# Substitutions in a minibinder against an archaeal SCP2 domain-containing protein

Target, an SCP2 domain-containing protein from a Euryarchaeota archaeon: MPVINYEVSAIDARKFTKMGEAIRNVQINHNSTVSNIVETSSDKVDVEWRFTVNYSGVGLIKIEGHILFQGDAVSISKQWASEHKMPDEMAGEIHRAVMNNCIPQAVLLARDLRIPPPIPMPQINIKGSVKKDEKAGYGVEFA

Starting minibinder: SEKEIIKKLLKIFKNLLERAENNPGESDKILREIGLLYVEYFGKLPFASKAVKEKYDKAEWPPDPYEEILIQFIKIVIEVLEELQ

This is the structural model for those sequences.
């Protein structure tokens, strides 16, 4: 609901291995970052995001775009400018929107490149293992 | 509950396996469905997600046809869900 619009601005997908070569022991790292937040009105901000799947030595999928987010634009923009952060609830909303829209597209890009699906994501929400989500190649970084 | 989600997903993935094996032309549709299921449910299943990643990381993936890659992935997920149900 606070996410009003989602827009892709760039896609870069590449395979580094030769055609017909079997792929083994591939490590996949997912990364989602916010690079900028700009006030567009008193109650809306533009959030610039980047989603990356890195197949170590095998390939790369990168999707970039923008989200229009409804909220207290002045407060959000001030926090971003001074702390390079956003409210936790907002961060969760942005992450969910990016994943919901980017993962289905990334699986089709991987199919086109003949590389394995980019979806085994180590999402561990048990208190003793929460930090693994941030380190194991699936997490959200805020720049 | 986590067990209820696992039972639901197991039924869904067994159906996806049958579709993938019998309908090679549906690979794109099946891939989209898997991606959305993963985003919605596997964050709620930390042990299943970890186990799938471990099997994925050790797998060797055939280069062609892509339907074999898809089928192998679905089988990995089913194997994990059956172990956890």
């Amino acid at each position: 609901m606070p996410v009003i619009n989602y827009e892709v601005s760039a896609i870069d997908a590449r395979k580094f291995t030769k055609m017909g070569e079997a792929i083994r022991n591939v490590q996949i790292n997912h990364n989602s970052t916010v690079s900028n937040i700009v006030e567009t009105s008193s109650d809306k901000v533009d959030v610039e995001w980047r989603f990356t799947v890195n197949y170590s030595g095998v390939g790369l999928i990168k999707i970039e775009g923008h989200i229009l987010f409804q909220g207290d634009a002045v407060s959000i923009s001030k926090q971003w400018a001074s702390e390079h952060k956003m409210p936790d609830e907002m961060a969760g909303e942005i992450h969910r929107a990016v994943m919901n829209n980017c993962i289905p597209q990334a699986v089709l890009l991987a199919r086109d490149l003949r590389i394995p699906p980019p979806i085994p994501m180590p999402q561990i929400n048990i208190k003793g293992s929460v930090k693994k989500d941030e380190k194991a190649g699936y997490g959200v970084e805020f720049a | 509950s986590e067990k209820e989600i696992i039972k639901k997903l197991l039924k869904i993935f067994k159906n996806l396996l049958e579709r993938a094996e019998n309908n090679p032309g549906e690979s794109d549709k099946i891939l989209r469905e898997i991606g959305l299921l993963y985003v919605e449910y596997f964050g709620k299943l930390p042990f299943a997600s970890k186990a799938v990643k471990e099997k994925y990381d050790k797998a060797e993936w055939p280069p062609d046809p892509y339907e074999e890659i898809l089928i192998q992935f679905i089988k990995i997920v089913i194997e994990v869900l059956e172990e956890l149900q």

All structures and changes in binding described here are computational predictions, not measurements.

Candidate 1. The substitution is R32F, and the predicted hold on the target is neither tighter nor looser. In the starting design, which serves as the first parent, R32 of helix 2 rests against target L108. The phenylalanine meets target P104 instead, and binder D28 also loses touch with L108. One nonpolar contact appears to be traded for another, and the parent is kept.

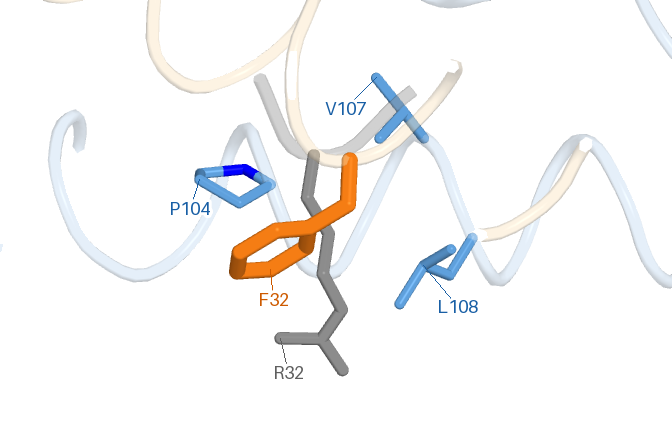
R32F near target P104, V107 and L108, with the old side chain in gray, the new one in orange and target residues in blue. Throughout, dashed lines are the polar contacts of just the one model drawn; the description keeps to bonds found in a majority of the models.

Candidate 2. The F47Y variant is predicted to be inconsequential for binding. Neither ring makes a lasting contact with the target from this position in helix 3, so the added hydroxyl presumably has no partner there. The parent is unchanged.

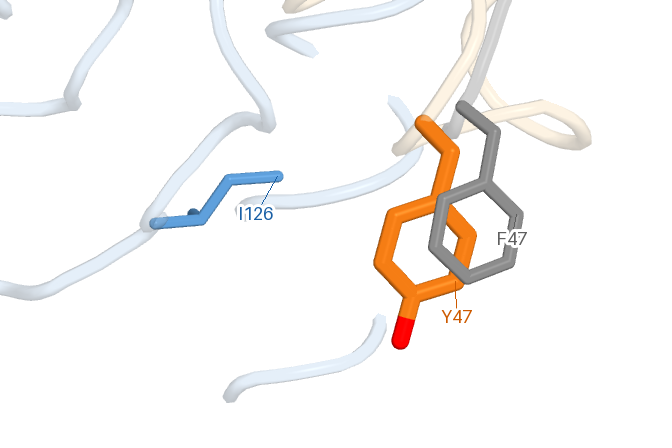
F47Y, shown with target I126.

Candidate 3. Carrying P63S, the binder forms a modelled interaction that matches the parent's. P63, in the loop before helix 4, lies along target G20, E21 and A22. Serine reaches only G20, and binder V39 loses its contact with target N100. The proline's wider coverage thus seems dispensable, though serine offers no advantage and is not adopted.

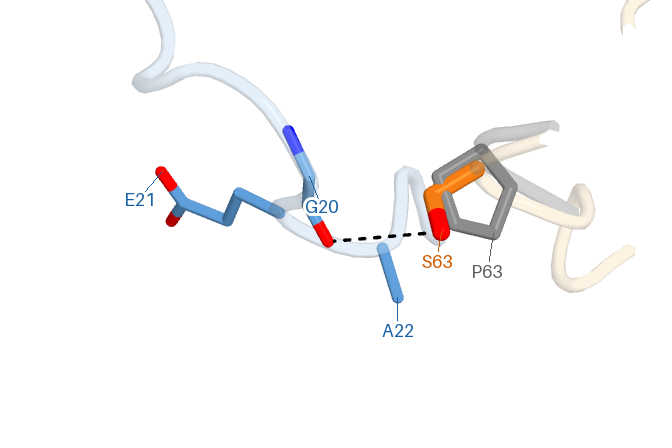
P63S beside target G20, E21 and A22.

Candidate 4. With E60Y/Y66H, the predicted hold is looser. Tyrosine at loop position 60 touches target A22 and R24 but cannot form the glutamate's salt bridge to R24. In helix 4, Y66 lies against target R111 and R114 and hydrogen-bonds to the backbone of I115, whereas the shorter histidine retains only R111. Binder R32 also leaves target L108, and the backbone hydrogen bond from binder A59 to target N25 disappears. Either substitution could be responsible, and both are discarded.

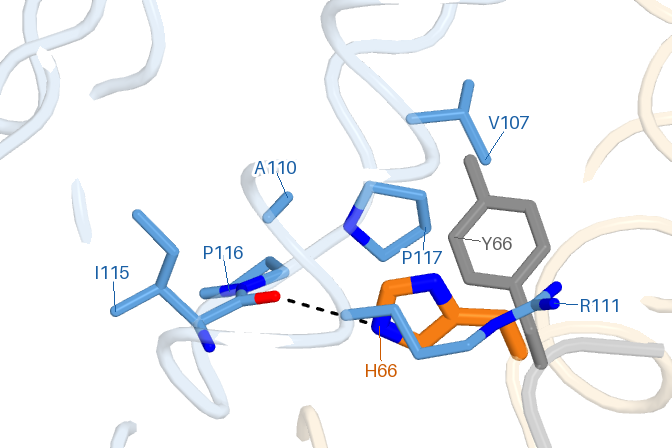
Y66H, with the old binder superposed on the new pose, near target R111, I115, P116 and P117.

Candidate 5. For L31Q/Y66L, the computed verdict is strongly detrimental. In the parent, L31 of helix 2 sits against target V107 and P117, while Y66 spans target R111 and R114. The variant cannot be placed reliably on the target, so its contacts are unknown. A polar amide in a hydrophobic patch and the loss of the tyrosine's ring and hydroxyl are both plausible causes. The parent stands.

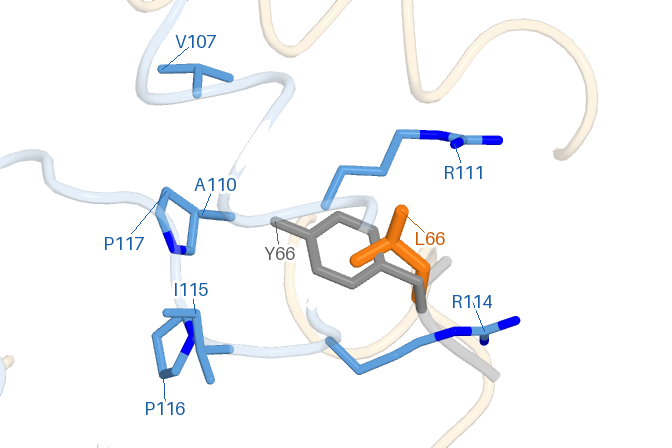
Y66L, shown with target V107, R111, R114 and I115 through P117.

Candidate 6. The binder bearing P63K is predicted to interact more weakly than the parent, which is retained. Lysine keeps the proline's contacts with target G20 and A22, gives up E21 and hydrogen-bonds to the G20 backbone. Binder Y56 also gains a hydrogen bond to the backbone of target P116. These contacts do not readily explain the decline. Since serine is tolerated here, the lysine's length or charge is a likelier cause than the absence of proline.

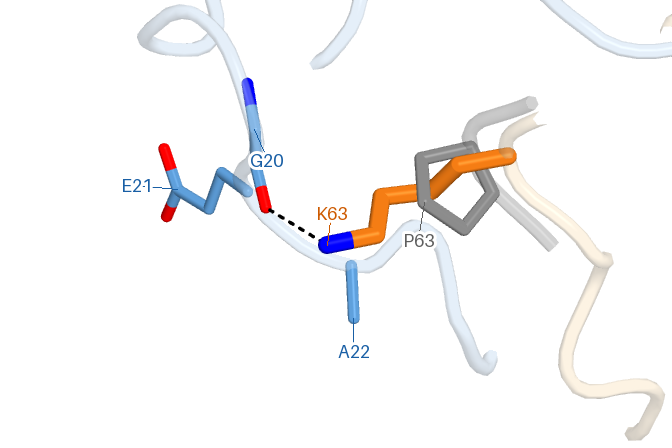
P63K next to target G20, E21 and A22.

Candidate 7. The change is D57E, and the modelled hold tightens. In helix 3, D57 only grazes target N25, V26 and Q27. Glutamate lies against V26 and Q27 and forms a hydrogen bond to the backbone of target I28. Binder K53 and Y56 gain contacts with target I28 and V26, respectively, although the A59 backbone bond to target N25 is lost. The charge is the same, so the benefit probably comes from the reach of one extra methylene. This candidate becomes the parent.

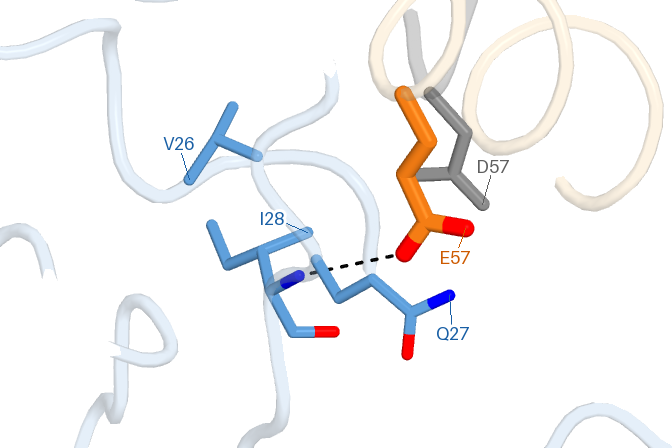
D57E alongside target V26, Q27 and I28.

Candidate 8. The R32Y/E60K variant is predicted to be detrimental. Tyrosine at 32 shifts from target L108 to P104, as phenylalanine did in candidate 1. Lysine at 60 still touches target A22 and R24, but puts a positive charge beside R24 in place of a salt bridge. Because the similar shift at 32 was harmless, charge repulsion is the more likely cause, though E60K is not tested alone. Neither substitution is kept.

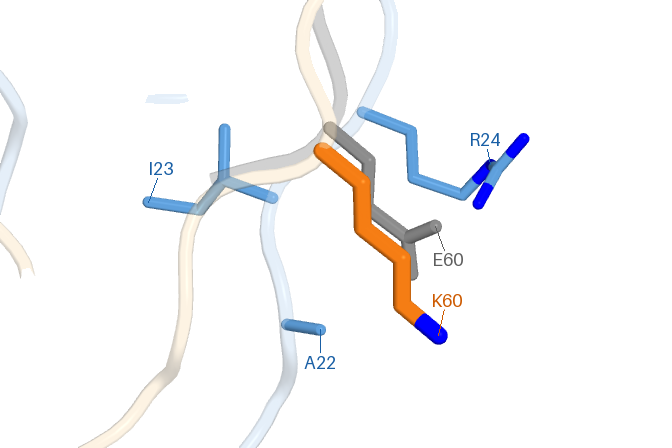
E60K near target A22, I23 and R24.

Candidate 9. Carrying Y56L, the binder has a weaker computed interaction than the parent. From helix 3, Y56 contacts target V26, I28, P116, P117 and P120 and hydrogen-bonds to the backbone at P116 and P117, bridging two separate stretches of the target chain. Leucine touches only I28. Binder I34 and K53 also lose target I119 and I28, respectively. Hydrophobicity alone appears insufficient at a site that uses both a broad ring and a hydroxyl, and the tyrosine stays.

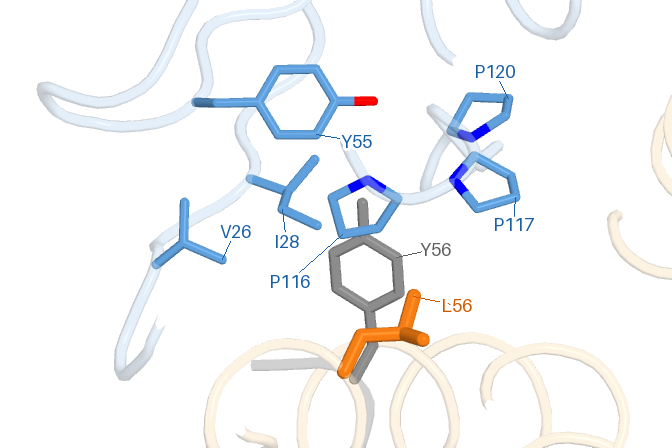
Y56L among target V26, I28, Y55, P116, P117 and P120.

Candidate 10. With G43P/I76L, the predicted hold is tighter. Neither position 43, at the end of helix 2, nor position 76, in helix 4, contacts the target consistently before or after the change. The backbone bond between binder A59 and target N25 returns, while binder K53 loses target I28. The contacts offer no clear explanation; a stiffer backbone or altered packing within the binder is possible. Both substitutions pass into the new parent.

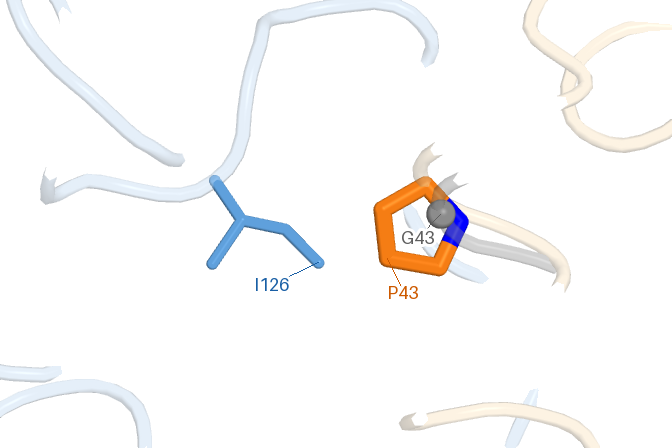
G43P, shown with target I126.

Candidate 11. For G35A/Y38L, the modelled verdict is beneficial. In helix 2, G35 scarcely reaches target I103 and I119, whereas the alanine methyl rests on P104 and V107. Leucine at 38 keeps the tyrosine's contact with target P120 but not I119, which is now met by binder F42 and V52. Binder V39 gains target P104, while binder D28, L31 and L36 lose target L108, P117 and P104, respectively. The helix seems to settle differently on this hydrophobic surface, perhaps helped by alanine's helical preference. The two effects cannot be separated, and the pair is carried forward.

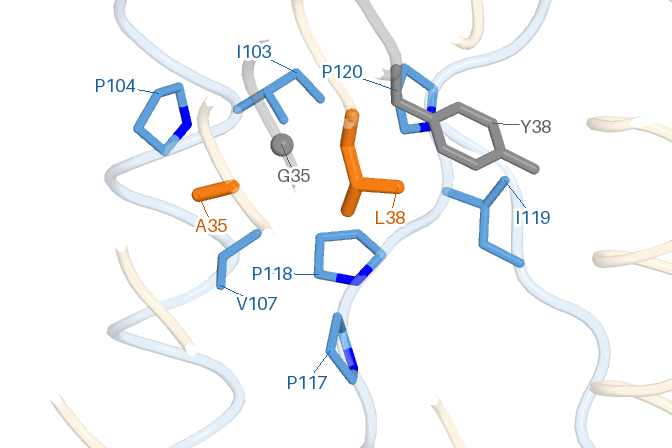
G35A/Y38L, shown with target I103, P104, V107 and P117 through P120.

Candidate 12. The binder bearing A59G/D64L is predicted to interact far more weakly than the parent. At loop position 59, alanine and glycine alike only brush target I23, R24 and N25. D64 forms a salt bridge with target R114, whereas leucine finds no stable partner. Binder E57 gains backbone bonds to target N25 and V26, and binder D28 regains L108, but binder L31 loses target R111 and A35 loses both P104 and V107. The missing salt bridge, a more flexible loop or both may underlie the decline. The pair is dropped.

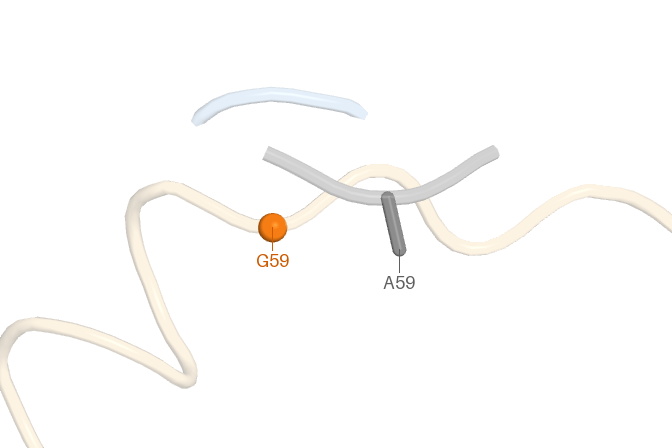
A59G, with no target residue near enough to be drawn.

Candidate 13. The substitution is P46F, and the computed hold is essentially unchanged. Both residues touch target P122 from the start of helix 3. The larger ring finds no additional partner, which may explain why it brings no benefit. The parent keeps its proline.

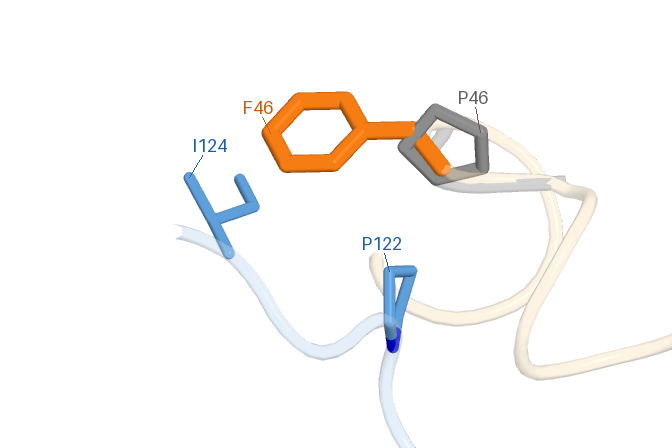
P46F near target P122 and I124.

Candidate 14. The L31P/L38K variant is predicted to be strongly detrimental. In the parent, L31 contacts target V107 and R111, and L38 contacts target P120. No dependable arrangement of the variant complex emerges. Proline may distort helix 2, and lysine would bring a charge to a nonpolar surface, so either could account for the result. Both leucines are retained.

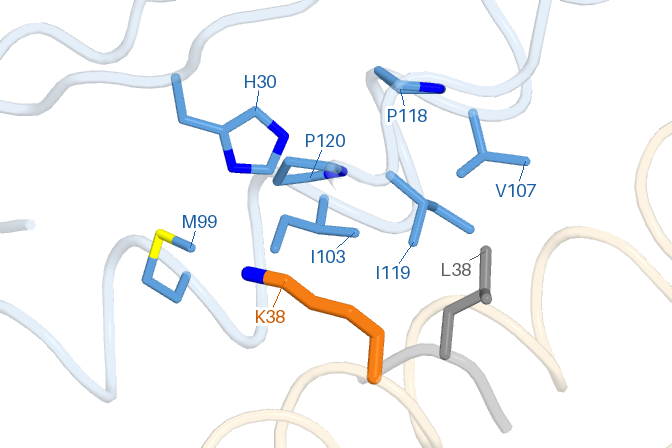
L38K, shown with target M99, I103, V107 and P118 through P120.

Candidate 15. Carrying L45Y, the binder forms a stronger predicted interaction than the parent. Neither residue makes lasting contact with the target from the loop between helices 2 and 3. However, nearby binder F42 and P43 now meet target P120, and binder A59 forms its backbone bond to target N25, while binder V52 loses target I119. The tyrosine probably acts indirectly, by adjusting how its neighbors are presented. This candidate is the new parent.

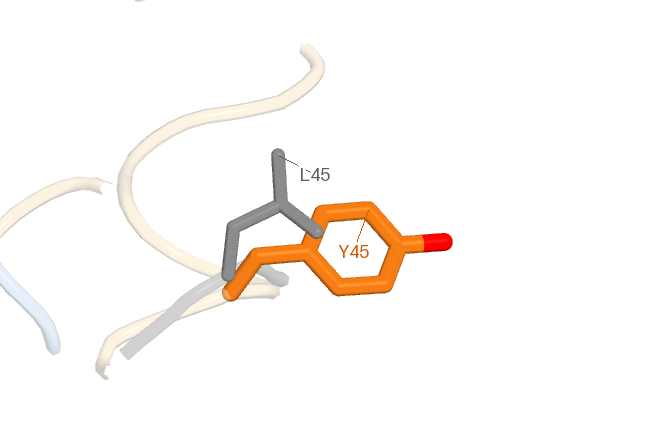
L45Y, with no target residue within drawing range.

Candidate 16. With S49W, the modelled hold loosens. S49 in helix 3 is only marginally in contact with target I119 through P122. Tryptophan lies against I119, M121 and P122 and hydrogen-bonds to the P120 backbone. However, binder K53 loses target M121, and the salt bridge from binder E60 to target R24 breaks. The bulky ring may gain local contact at the expense of the wider fit. The parent is kept.

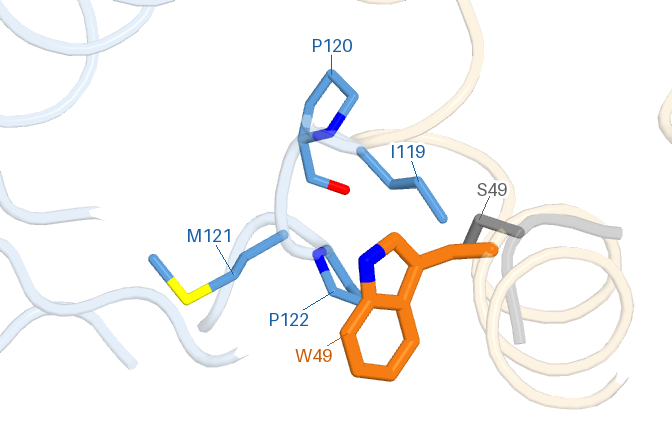
S49W beside target I119, P120, M121 and P122.

Candidate 17. For F73W, the predicted verdict is detrimental. F73 in helix 4 rests on target P117 and I119. Tryptophan keeps P117 and hydrogen-bonds to the backbone at P117 and P118, but gives up I119. Binder L38 and V52 gain target I103 and I119, respectively, while binder P43 loses target P120. Target R114 loses both its salt bridge to binder D64 and its contact with binder I69. The larger ring seems to disturb more than its hydrogen bonds repay, and phenylalanine is retained.

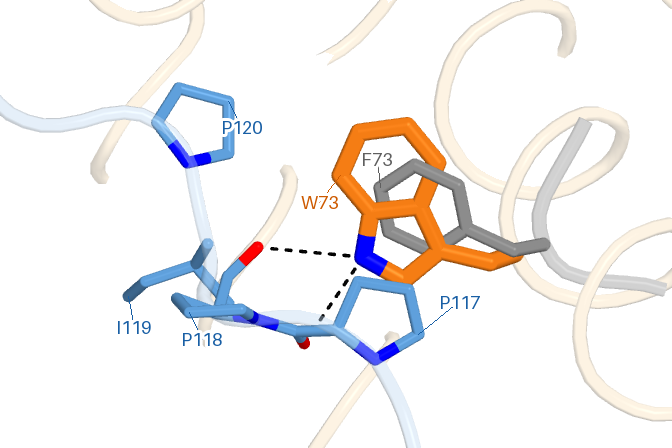
F73W next to target P117, P118, I119 and P120.

The best design overall is candidate 15, which carries G35A/Y38L/G43P/L45Y/D57E/I76L. Its interface is modelled with confidence, and its predicted binding is far better than that of the starting design.

Final minibinder: SEKEIIKKLLKIFKNLLERAENNPGESDKILREIALLLVEYFPKYPFASKAVKEKYEKAEWPPDPYEEILIQFIKLVIEVLEELQ

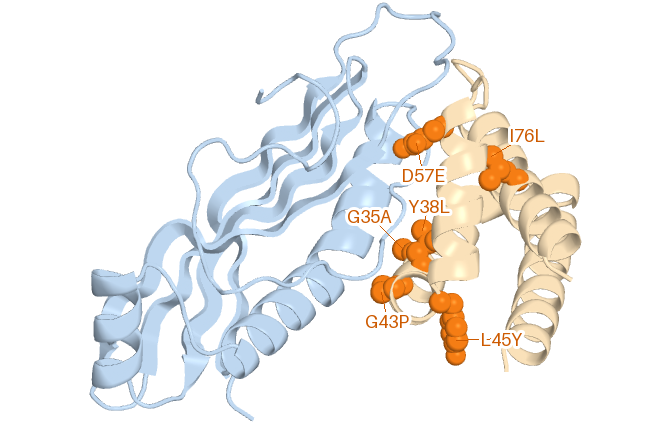
The final complex, with the target in pale blue, the binder in pale orange and side chains that differ from the start as orange spheres.

The predictions favor a binder that covers the target's helical face around I103, P104 and V107, and its proline-rich loop from P116 to P122, with closely fitting nonpolar side chains. Binder L31, A35, L38 and V39 supply these from helix 2, supported by F42, P43 and F73, although the evidence at 31, 35 and 38 comes only from paired substitutions. Position 56 favors tyrosine, which combines a broad ring with backbone hydrogen bonding, and position 57 favors glutamate, which is long enough to reach the backbone of target I28. Away from direct contact, the models also prefer tyrosine at 45 and the G43P/I76L pair.

Around this core, the favored design sets acidic residues against the target's arginines, with binder D28 facing R111, E60 facing R24 and D64 facing R114. Binder Y66 lies along R111 and R114, and the backbones of binder A59 and W61 pair with target N25 and I23. Every candidate that replaces E60, D64 or Y66 fares worse, though each also carries a second substitution. The predictions argue against tryptophan at 49 or 73, lysine at 63 and leucine at 56, and, less directly, against a positive charge beside target R24 and polar or helix-breaking residues on the nonpolar face of helix 2. New contacts appear worthwhile mainly when the surrounding fit is preserved.